Q: What are the two sequences?

A: The target is the protein component of ribonuclease P from Brevibacterium: MLPARNRIRRPEDFKRIFRSGRKAGSQTLVVHADLDTAHAPRVGFIVSKAVGNAVTRNLVKRRLRAISAELIDQLRGDYVIRAHPKAAHSDYAELKDSVQTALQRIHADQRL

The starting minibinder is: MDEIIRLLRNLSKDALYDVQFFLYFYFYDDDDDDDVAAALRALLAGSGAAARVQRRIRRALRAASGDEAARLNYELQEVVDRLLDEYRRQQ

Predicted structure:
Amino acid sequence: MLPARNRIRRPEDFKRIFRSGRKAGSQTLVVHADLDTAHAPRVGFIVSKAVGNAVTRNLVKRRLRAISAELIDQLRGDYVIRAHPKAAHSDYAELKDSVQTALQRIHADQRL
Amino acid sequence: MDEIIRLLRNLSKDALYDVQFFLYFYFYDDDDDDDVAAALRALLAGSGAAARVQRRIRRALRAASGDEAARLNYELQEVVDRLLDEYRRQQ
């Protein structure tokens, strides 16, 4: 599970990350990033209400937290993962692939 | 919907980010930390032109049924995301 010290929780951190403009995604999810911060990596999570009821949204969120913990050594900065409705119909492996693909695109786009 | 989209197109980049935050967190919850969720929702207020558009959106969301409100919120998020992408392409 993703430890509390690696979670984005403060409104100002969410706003900073969104305003950085760095993002990549798919129909399943979008990852926003503010790269190369001076602290350990952190990840925040937003699951759209259109994903489903509270049980479904919490399952997706818990899966994304677990995925983020698995990938933490690949992260360098602050990230927010936003889940779209299709995430409700994705299994764990598909969600992980979506996150990894978004990270590869974000990290490859260093010239921005 | 068309009226809201027209209003969104007239907003500055900074106002669009305020509306983006509003839309992302309007229905936000967190089963592990209700205090964080409540604090984030408490900060949804915008000012100026953003506040006017937010009030119009809030009215539409409250008038819609639960599933329709969720869908409208998501569709408006996509509109705002596209408008912000347009601004970023202008560098």

Q: What does the site look like?

A: The target offers a hydrophobic patch of P11, F14, F18 and I46, with many basic residues nearby, including R9, R19, K61, R65 and R82. The binder meets it with its second, third and fifth helices and an aspartate-rich loop. All structures and binding effects here are computed, not measured. Each variant is compared with the template, the best design so far.

Q: Binder F25 packs against target F14, F18 and I46, and binder Y74 against target A50, H84 and P85, with a hydrogen bond to H84. What do F25V and Y74S do together?

A: The modelled interface deteriorates sharply. V25 only grazes F18 and I46, S74 has no steady contact, and the binder shifts. Losing two large rings probably costs too much packing, though their shares cannot be separated.

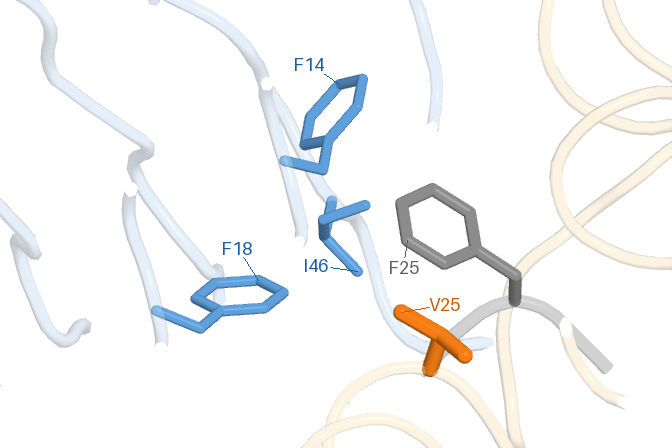
F25V beside target F14, F18 and I46, with the old side chain in gray, the new one in orange and target residues in blue. In every panel, a dashed line is a polar contact in that particular model; the description keeps to bonds found in a majority of the models.

Q: Binder F27 rests on target K49, and binder L40 on target P11. What about F27Q with L40F?

A: Predicted binding is about the same, and the template stays. Q27 has a backbone hydrogen bond with K49, while F40 reaches both P11 and F14. Either both mutations are tolerated or their effects cancel.

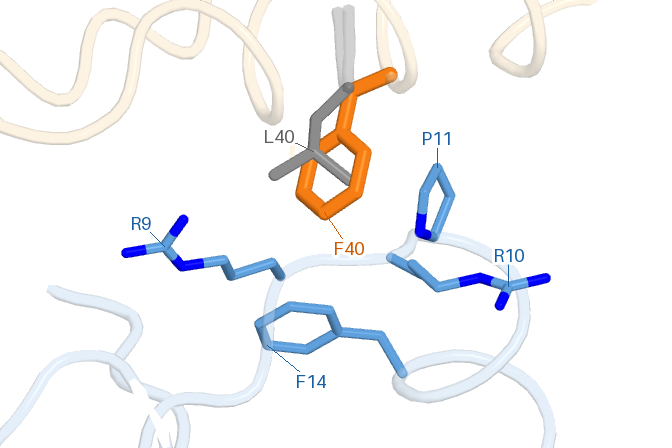
L40F near target R9, R10, P11 and F14.

Q: What if binder F25, on target F14, F18 and I46, gains a hydroxyl through F25Y?

A: The variant is predicted to bind much more weakly. Y25 keeps F14 and I46 but loses F18. The hydroxyl probably fits poorly in this nonpolar patch, where burying it without a partner is costly.

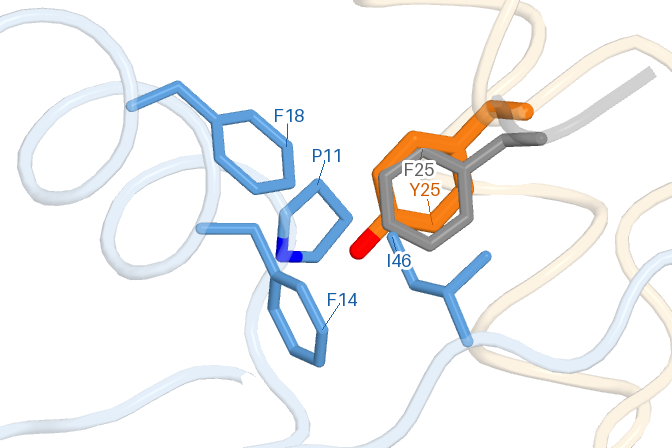
F25Y among target P11, F14, F18 and I46.

Q: Binder D31 has no steady contact, while Y74 lies against target A50, H84 and P85. How does D31S with Y74A fare?

A: It brings a large predicted loss. Neither new residue holds a contact, and binder A70 comes away from target K49. The missing tyrosine is the likelier cause, although D31S is not ruled out.

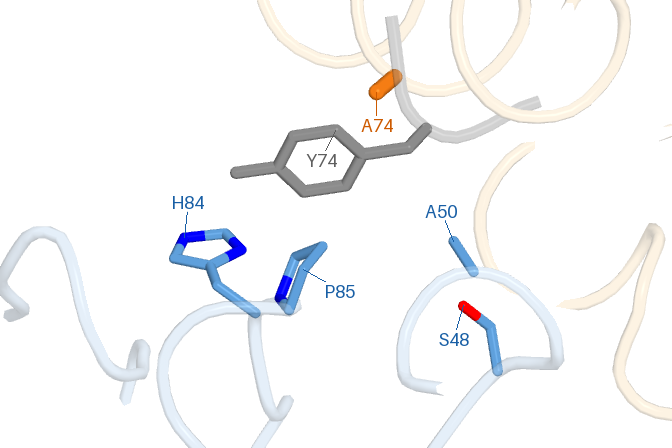
Y74A near target S48, A50, H84 and P85.

Q: And Y74E alone, replacing that ring and its hydrogen bond to target H84?

A: This is predicted to bind far worse. E74 still hydrogen-bonds to H84, but the packing on A50, H84 and P85 is gone. The bond alone is apparently insufficient, and all three replacements of Y74 fit a need for the ring.

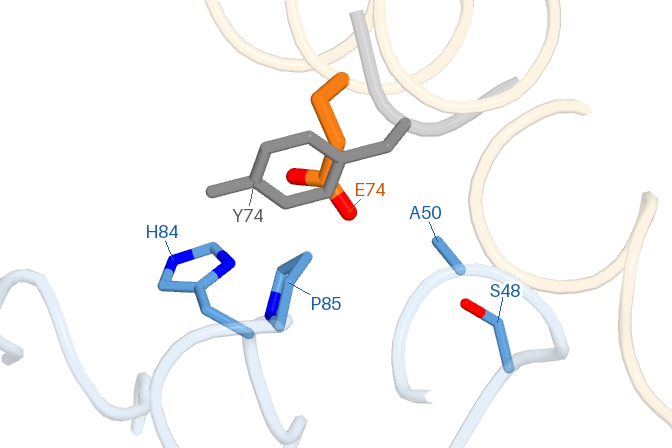
Y74E near target S48, A50, H84 and P85.

Q: In the loop, binder D33 forms a salt bridge with target R9. What does D33L do?

A: The modelled interface improves, and this becomes the template. L33 packs against R9 and F14. Binder D30 and D32 gain salt bridges to target K61, and D32 a backbone hydrogen bond with R9. Leucine probably anchors the loop at the hydrophobic patch, positioning its acidic neighbours.

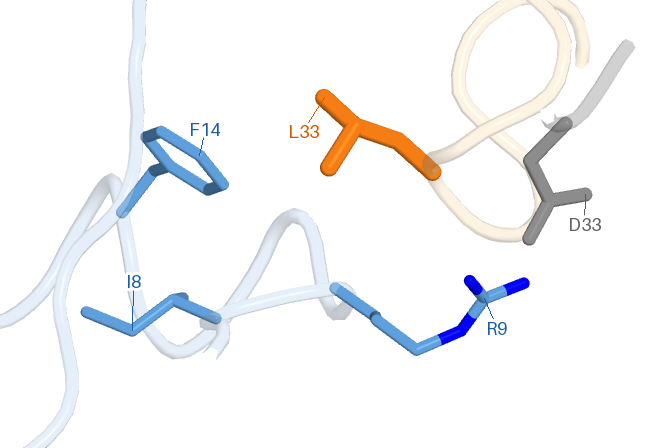
D33L beside target I8, R9 and F14, with the old binder laid onto the new pose.

Q: Binder Y17 sits on target F18 and R19, and binder F21 on target P11 and K15. What follows from Y17W with F21K?

A: A large predicted loss, with no reliable placement of the binder and so no contacts to interpret. Tryptophan may crowd the site, or lysine may be repelled by K15, but neither is examined alone.

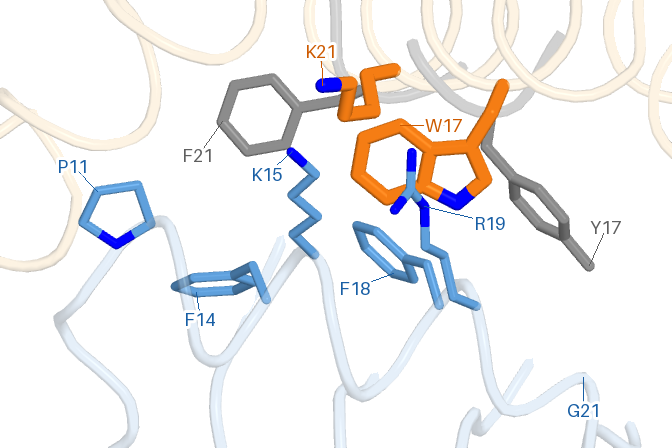
Y17W and F21K near target P11, F14, K15, F18 and R19.

Q: Binder L33 packs against target R9 and F14. What happens with L33G?

A: The variant is predicted to bind much worse. G33 has no steady contact, and the bonds from binder D30 to target K61 and binder D32 to target R9 disappear. This supports leucine as an anchor, though glycine may also loosen the loop.

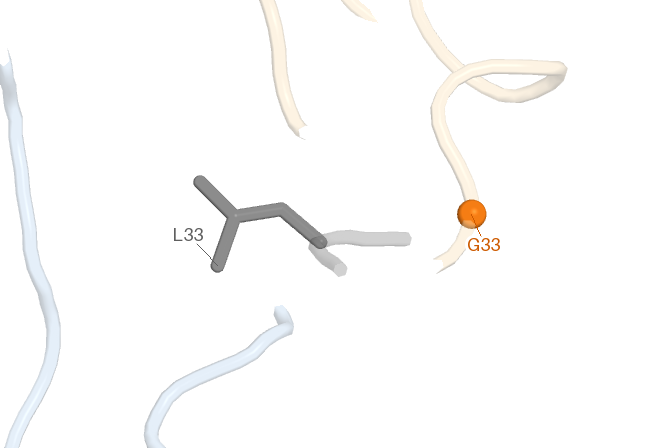
L33G, with the old binder laid onto the new pose and no target residue close enough to be drawn.

Q: Binder Y24 packs against target F18, I46 and R82 and hydrogen-bonds to R82. What about Y24W?

A: The modelled interface deteriorates severely, and the binder's position becomes uncertain. Tryptophan is bulkier and lacks the hydroxyl, but no dependable contacts show which matters.

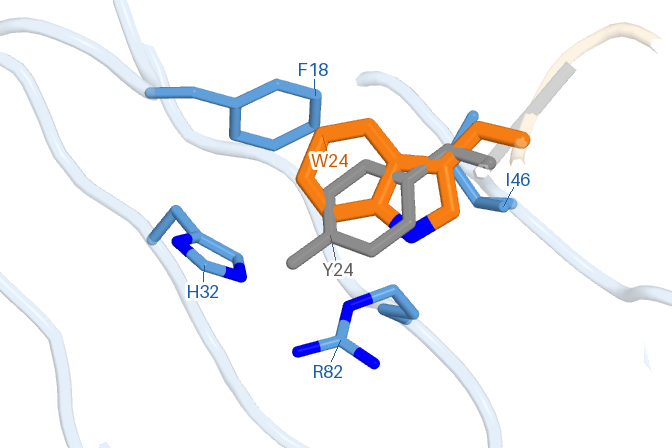
Y24W among target F18, H32, I46 and R82.

Q: Binder D18 pairs with target R19, and binder D30 with target K61. What do D18S and D30S do?

A: Together they are predicted to bind more weakly. S18 only brushes R19, S30 only brushes target R9, and binder D32 loses its bridge to target R65. Removing negative charge opposite a basic surface plausibly explains it, with neither mutation singled out.

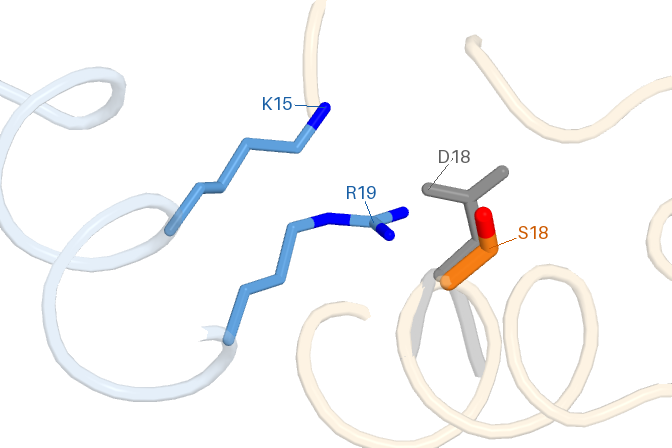
D18S near target K15 and R19.

Q: Binder D32 bridges target K61 and R65 and has a backbone hydrogen bond with R9, while binder A39 touches target P11. How does D32K with A39G turn out?

A: It gives a predicted loss. K32 sits near the like-charged R9, G39 loses its contact, and binder D34 gives up its bonds to R9. Repulsion is a likely contributor, but glycine may also weaken its helix.

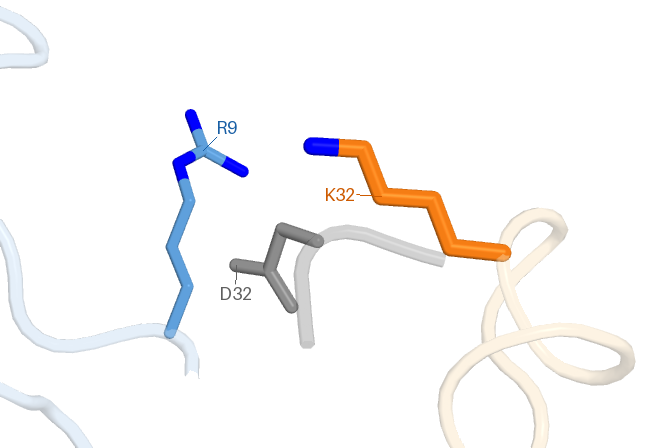
D32K beside target R9, with the old binder laid onto the new pose.

Q: Binder Q20 grazes target F18, and L33 rests on target R9 and F14. What about Q20W with L33T?

A: Predicted binding is far worse, and no trustworthy pose emerges. Short, polar threonine may be a poor substitute for leucine, in keeping with L33G, but the tryptophan could also be responsible.

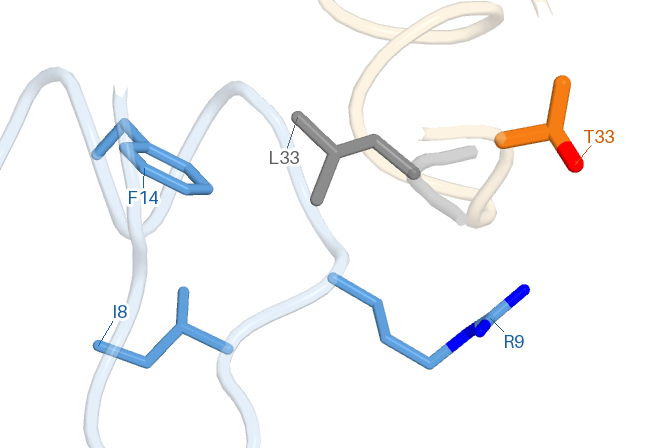
L33T near target I8, R9 and F14, with the variant laid onto the earlier design's pose.

Q: Binder D32 engages target R9, K61 and R65, while binder A49 in the fourth helix has no steady contact. What do D32E and A49P do?

A: The variant is predicted to bind more tightly and becomes the template. E32 bridges target R7 and R65, giving up K61 but keeping the backbone bond with R9, and binder D30 adds a bridge to R65. Glutamate's longer reach may help. P49 stays off the target, yet could act through the binder's shape, so the credit remains undivided.

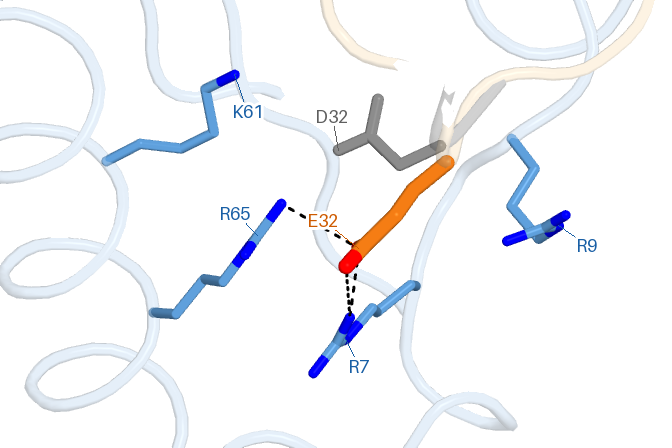
D32E among target R7, R9, K61 and R65.

Q: On this template, binder Y24 still packs against target F18, I46 and R82, with its hydrogen bond to R82. How does Y24W fare here?

A: The predicted loss is again large. W24 keeps those packing partners and adds target H32, but the hydrogen bond is gone. Extra surface apparently cannot replace tyrosine's fit and hydroxyl.

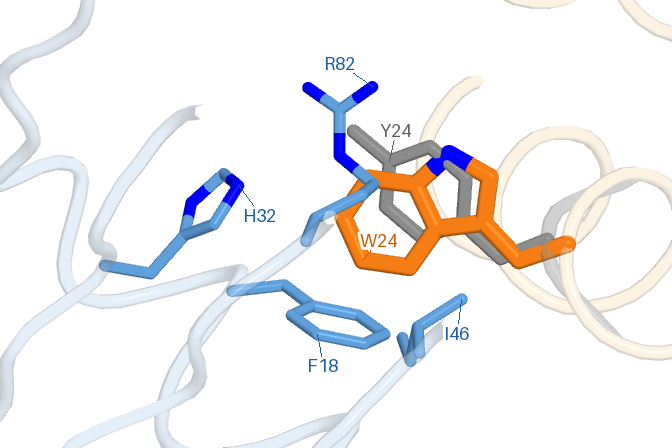
Y24W beside target F18, H32, I46 and R82.

Q: Binder Q20 lightly touches target F18, as binder V36 does target P11. What about Q20R with V36P?

A: The modelled interface deteriorates greatly. R20 hydrogen-bonds to the backbone of F18 but lies near the positive target K23. P36 has no steady contact, and binder D30 loses its bridges to target K61 and R65. Repulsion, or proline distorting the helix beside the loop, could be responsible.

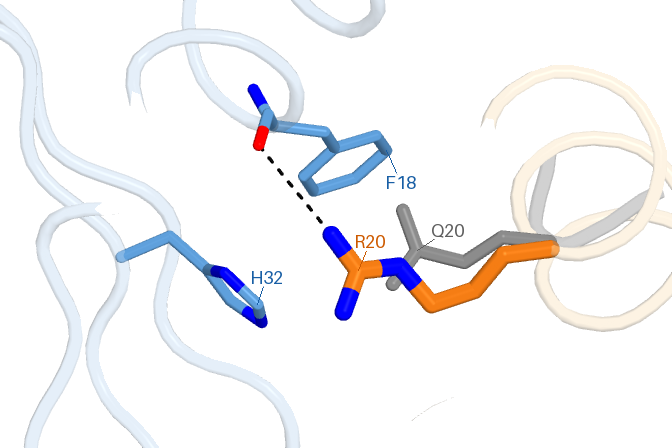
Q20R near target F18 and H32.

Q: Binder Q54, in the fourth helix, has no steady target contact. What does Q54A do?

A: It is predicted to bind worse. A54 makes no contact either, though binder E32 and D34 lose backbone hydrogen bonds with target R9. The contacts do not explain how this mutation causes that.

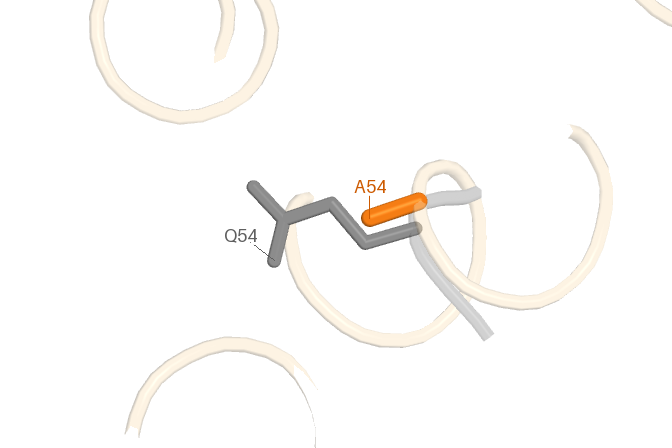
Q54A, with no target residue close enough to be drawn.

Q: Which design is best overall?

A: The one carrying D33L, D32E and A49P, which has a confidently modelled interface and is predicted to bind better than the start: MDEIIRLLRNLSKDALYDVQFFLYFYFYDDDELDDVAAALRALLAGSGPAARVQRRIRRALRAASGDEAARLNYELQEVVDRLLDEYRRQQ

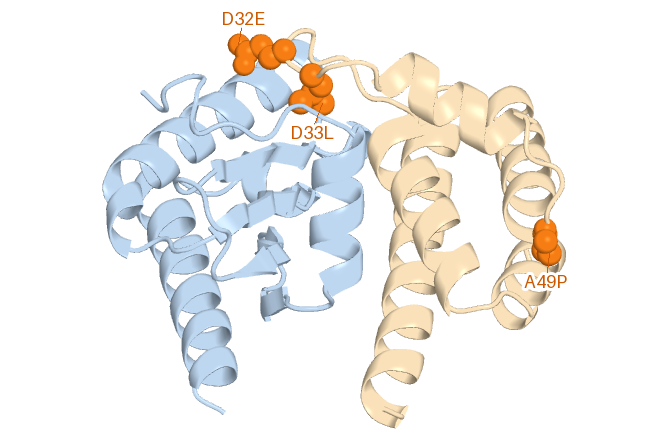
The whole final complex, with the target in pale blue, the binder in pale orange and side chains that differ from the start as orange spheres.

Q: What does this target want from a binder?

A: The predictions favor three well-fitted rings on the binder: phenylalanine at 25 against target F14, F18 and I46, tyrosine at 24 bonding to target R82, and tyrosine at 74 on target A50, H84 and P85. They also favor leucine at 33, against target R9 and F14. Around these, acidic binder residues at 18, 30 and 32 suit target R19, K61, R65 and R7, and binder Y17 and F21 seem worth keeping, though this evidence comes from paired mutations.

The predictions disfavor a hydroxyl at binder position 25, tryptophan at 24, and removing the ring at 74 or the leucine at 33. Less certainly, they argue against new positive charge at 20, 21 or 32, facing this already basic surface.